# Tuning a minibinder against a Petrocella DUF6908 protein

The target is a DUF6908 domain-containing protein from Petrocella, possibly just one domain of it. The site lies largely on strands carrying tyrosines and acidic residues, bordered by loops and a helical stretch.

Target sequence: MDNSNPKLNKLEHQESSADGSNLLHENYLKLQKVAKDILSDRYYYLKLKAPGFMDLVIEKIWDNRISLSHYYQQNGDLMADPDMEIIVDHDSEMVKAATFKQDNLGIYQSAYQGDVLVDDKLVKELNDFLSQWLTNIMEQGHIPYSAYYSSEMSLVEGDVSFDEEGNEIVPDTIESDEMEI

Starting minibinder, 93 residues: MKFEWVRYDDLSPELQDKIEDAIDRFSDEIRAHLLSDDPGPVLLVPPTPDPETAIQAILKPSGRLAFRRIPASLRDRVPPEFEIDGVLVQFQR

All structures and effects on binding described here come from computation, with nothing measured in the lab. Each variant is compared with the baseline, meaning the best design so far, and every mutation is in the binder.

## 1. R7K

R7 sits in a binder loop, resting against target W62. With lysine, the prediction is essentially unchanged, so the starting design remains the baseline. K7 also lies against W62, and either long, positive side chain can plausibly cover an aromatic ring.

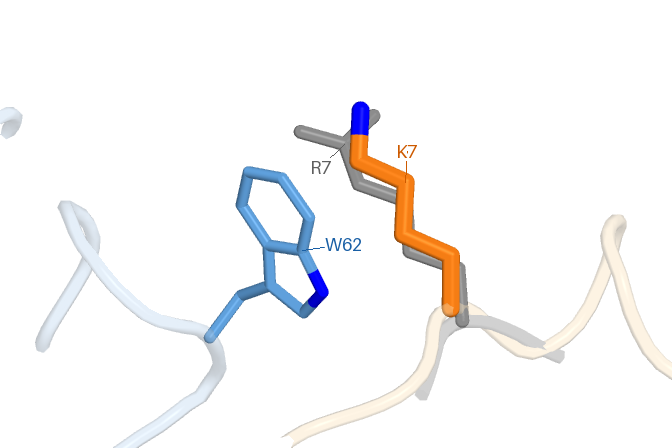
R7K beside target W62, with the old side chain in gray, the new one in orange and target residues in blue. The close-ups each come from a single predicted structure, whose polar contacts are dashed; the text follows the consensus of the predictions, so the two can differ.

## 2. F3E

F3, in the binder's N-terminal loop, touches target S151, E152 and L155. The glutamate variant is inferior by the score and is dropped.

E3 only grazes target D63. Binder K2 loses its salt bridge to target D41 and binder L35 leaves target L78, although binder P71 and L74 now reach target E152. A negative charge may be unwelcome among the target's D41, D63 and E152.

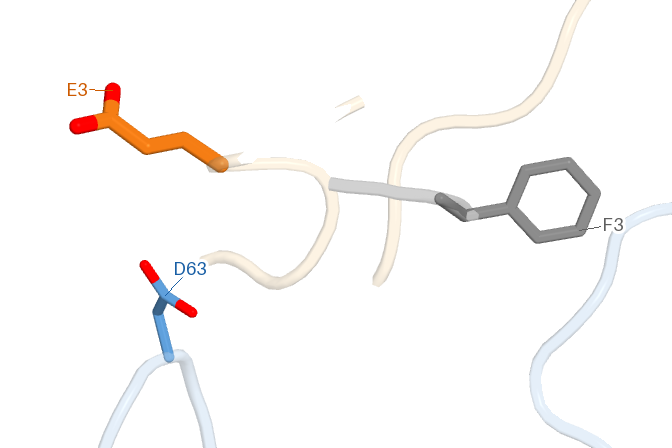
F3E near target D63, with the old binder superimposed on the new pose.

## 3. K60F

Binder K60, on strand 2, lies against target E59 and hydrogen-bonds to the backbone of the target's own K60. Phenylalanine comes out ahead in the prediction, and K60F enters the baseline.

F60 nestles among target Y44, Y45, E59, K60 and I61. The likely benefit is that its ring covers tyrosine faces and nonpolar surface that the lysine left unused. Neighbors adjust too: binder P41 gains target Y45 and binder A66 gains target I61, while a few contacts go, including binder R68's hydrogen bond to target S154.

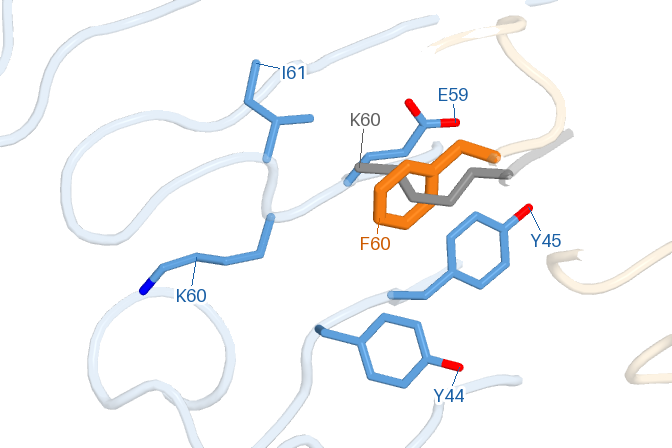
K60F among target Y44, Y45, E59, K60 and I61.

## 4. F91L

F91, on binder strand 5, has no consistent contact with the target. The leucine variant scores about level and is not kept. L91 makes no lasting contact either, so this hydrophobic swap appears to fall outside the interface.

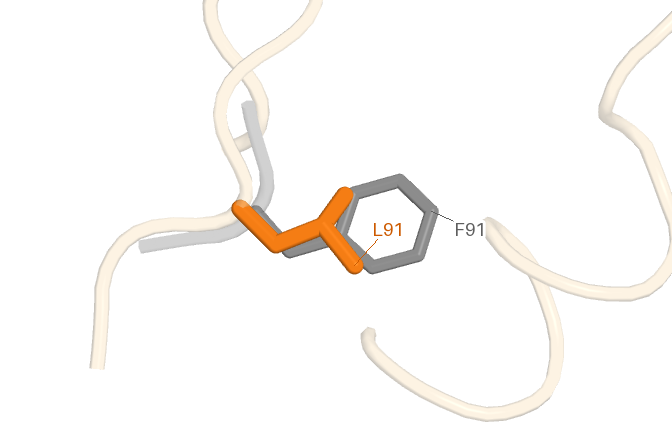
F91L, with no target residue near enough to show.

## 5. F3I

In the current baseline, binder F3 touches target S151 and E152. Isoleucine makes little difference to the prediction, and F3 stays.

I3 leans on target D41 instead. Binder K2 loses its contact with that residue, binder L35 leaves target L78, and binder R68 loses its hydrogen bond to the target S150 backbone. Apparently this loop can do without an aromatic ring here.

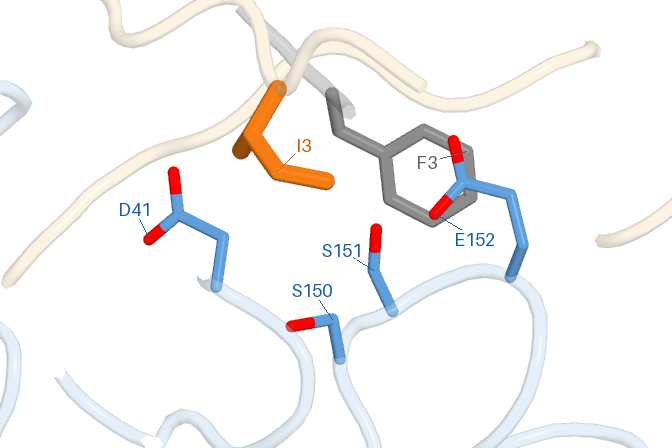
F3I with target D41, S150, S151 and E152, the old binder superimposed on the new pose.

## 6. P61R

P61, in the loop after binder strand 2, rests on target Y45. The score shows no real preference for arginine, so the baseline holds. R61 reaches target L78 but brings its positive charge close to target K47. The new contact may roughly offset that repulsion and the loss of Y45.

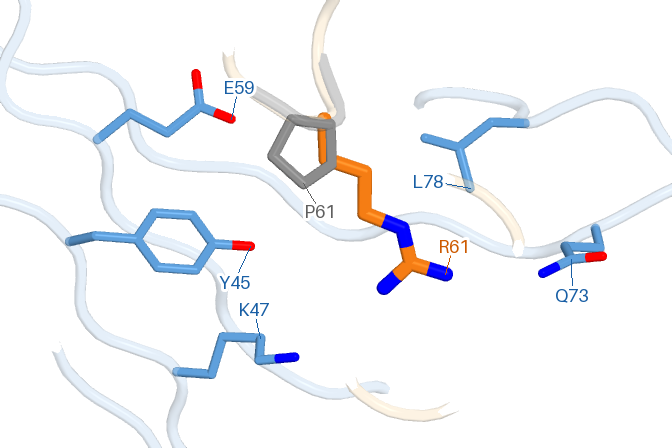
P61R with target Y45, K47, E59, Q73 and L78.

## 7. W5F

Binder loop residue W5 lies along target K60, I61, W62 and D63. Phenylalanine finishes about even and is not adopted. F5 touches the same residues, and binder P39 adds a backbone hydrogen bond with target Y45. The smaller ring seems sufficient for this surface.

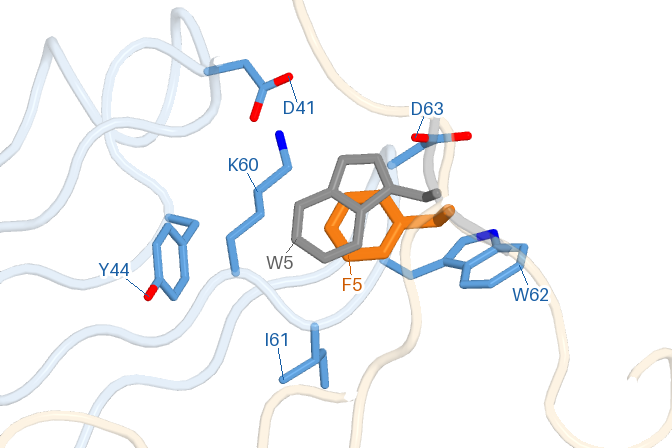
W5F beside the target stretch K60, I61, W62 and D63.

## 8. P41L

P41, on binder strand 1, meets target Y44, Y45 and Y148. Predicted binding is much the same with leucine, and proline remains. L41 meets the same tyrosines, suggesting that nonpolar surface matters more here than proline's rigidity.

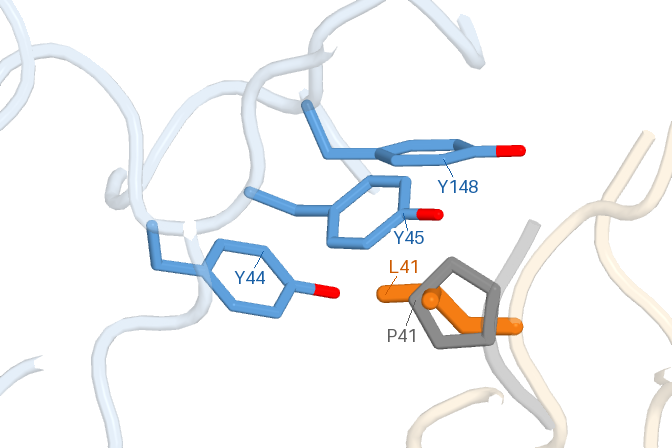
P41L against target Y44, Y45 and Y148.

## 9. S73D

S73, in binder helix 2, makes no persistent target contact. Aspartate leaves the score about where it was and is not carried forward. D73 also stays clear of the target, which probably explains why the added negative charge is tolerated.

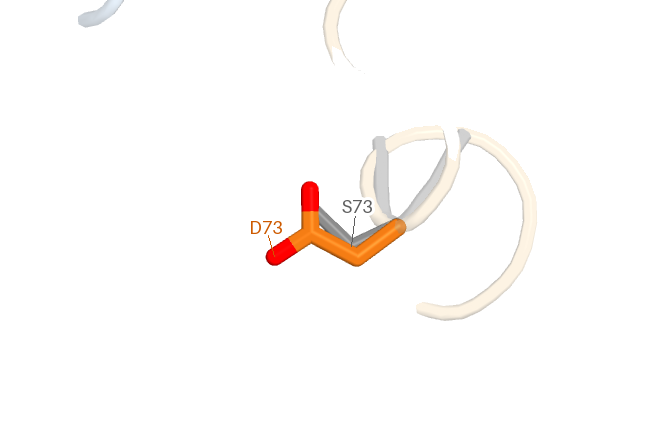
S73D, with no target residue close enough to draw.

## 10. R68T

R68, on binder strand 3, touches target Y44 and hydrogen-bonds to the backbone of target S150. The threonine variant roughly ties the baseline, which keeps R68. The short T68 has no stable target contact, but binder F3 now touches both Y44 and S150, perhaps compensating for the missing arginine.

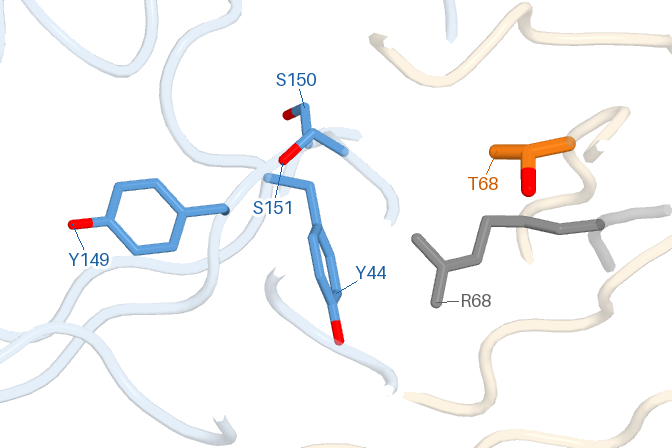
R68T with target Y44, Y149, S150 and S151.

## 11. F3R

This variant replaces binder F3, still against target S151 and E152, with arginine. The prediction hardly moves, and the mutation is set aside.

R3 touches target S150 without forming a salt bridge. Binder K2 loses target D41, and binder Q92 loses a hydrogen bond to target Y44. Since a positive charge is tolerated, the trouble with glutamate may have been the sign of its charge, though it was tested on an earlier baseline.

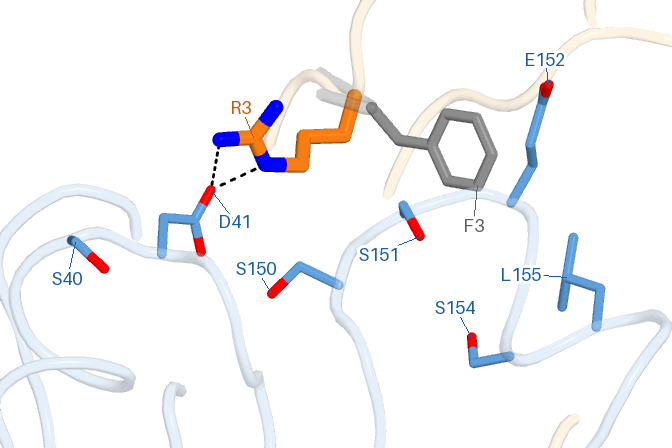
F3R with nearby target residues, including D41, S150, S151 and E152.

## 12. R31Q

R31, in binder helix 1, forms a salt bridge with target D77 and a hydrogen bond to the target G76 backbone. Glutamine is neither superior nor inferior by the score, so R31 stays. Q31 merely brushes G76, and binder Q92 again loses its bond to target Y44. The contacts do not explain why these losses cost so little.

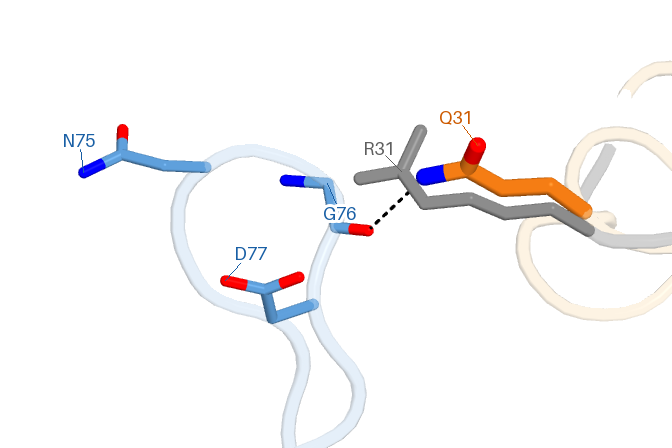
R31Q beside target N75, G76 and D77.

## 13. F3P

Proline now takes the place of binder F3, which contacts target S151 and E152. The result is effectively a draw, leaving the baseline intact. P3 makes only glancing contact with target D41, and binder K2 loses its hold there. With isoleucine, arginine and proline all tolerated, the F3 ring seems to contribute little.

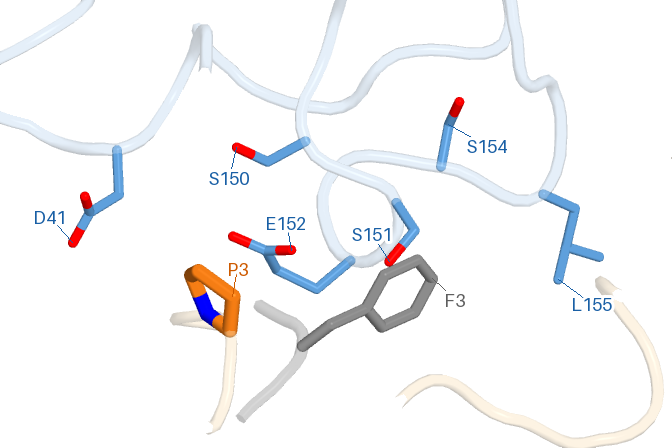
F3P with nearby target residues, including D41, S151 and E152.

## 14. Q56L

Q56, on binder strand 2, has no regular contact with the target. The leucine variant is superior by the score, and Q56L joins K60F in the baseline.

L56 settles against target L155, as does binder L43. Replacing a polar amide with a nonpolar side chain probably completes a small hydrophobic cluster around that target leucine. New salt bridges may also help: binder R68 trades its target S150 hydrogen bond for a bridge to target D41, and binder R77 pairs with target E152.

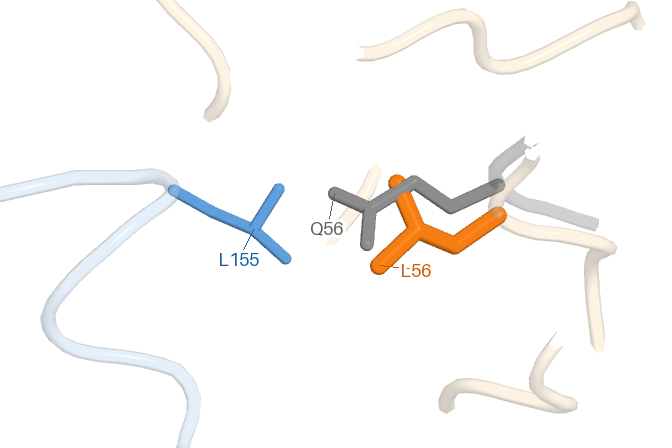
Q56L next to target L155.

## 15. F60E

Binder F60 now sits against target Y44, Y45, E59 and K60. Glutamate comes out behind in the prediction, so phenylalanine is retained.

E60 keeps contact only with target E59, placing like charges together. Both repulsion and lost tyrosine contact probably hurt. Lysine had a suitable charge for E59 and still trailed phenylalanine, which points to ring packing as the main asset here.

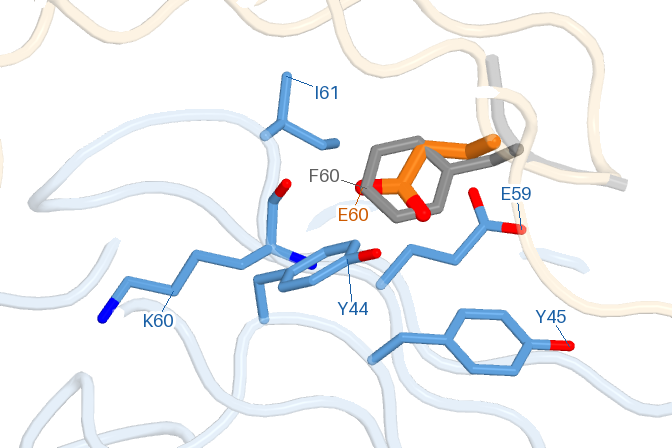
F60E among target Y44, Y45, E59, K60 and I61.

## 16. L35R

L35, in binder helix 1, touches target Q73, G76 and L78 and makes a backbone hydrogen bond with Q73. Arginine performs about equally in the prediction and is not kept.

R35 preserves that bond and the G76 contact, and forms a salt bridge with target D77. Meanwhile, binder R31 loses its links to G76 and D77. One arginine seems simply to displace the other.

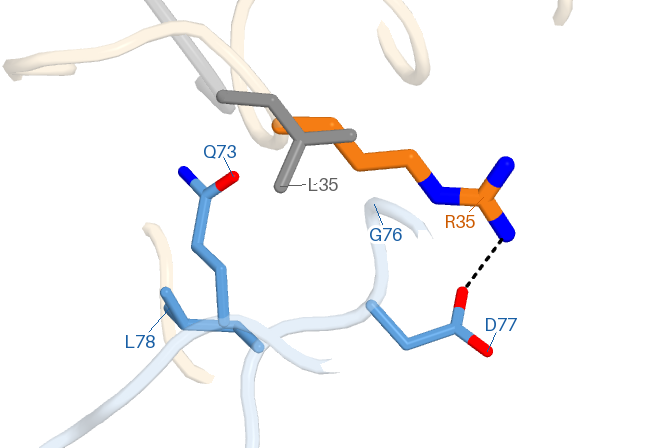
L35R with target Q73, G76, D77 and L78.

## The resulting design

The best design carries Q56L/K60F. It comes out far ahead of the start in the prediction, and its interface is modelled with confidence.

Final sequence: MKFEWVRYDDLSPELQDKIEDAIDRFSDEIRAHLLSDDPGPVLLVPPTPDPETAILAILFPSGRLAFRRIPASLRDRVPPEFEIDGVLVQFQR

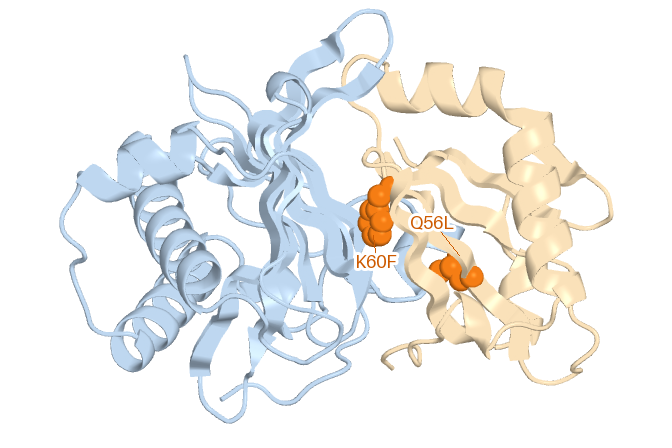
The final complex, with the target in pale blue, the binder in pale orange and side chains that differ from the start as orange spheres.

## What this target wants from a binder

The predictions favor nonpolar coverage of two target patches. The patch around Y44 and Y45 is best served, among the residues tried, by phenylalanine at binder position 60, flanked by I58 and by proline or leucine at 41. Target L155 suits leucine at binder position 56, alongside binder L43, L74 and V78. Along target K60 to D63, either tryptophan or phenylalanine serves at binder position 5.

Binder arginines complement the target's acids: R64 pairs with E59, D83 and E85, R68 with D41, R77 with E152, and R31 with D77. Their individual value is less certain, since R64 and R77 were never varied, and R31 and R68 were replaceable before Q56L was added.

The predictions argue against glutamate at binder positions 3 and 60, both near target acids. They also show no reward for adding a positive charge beside target K47, for a second arginine competing for target D77, or for the swaps at binder positions 73 and 91, which stay out of contact.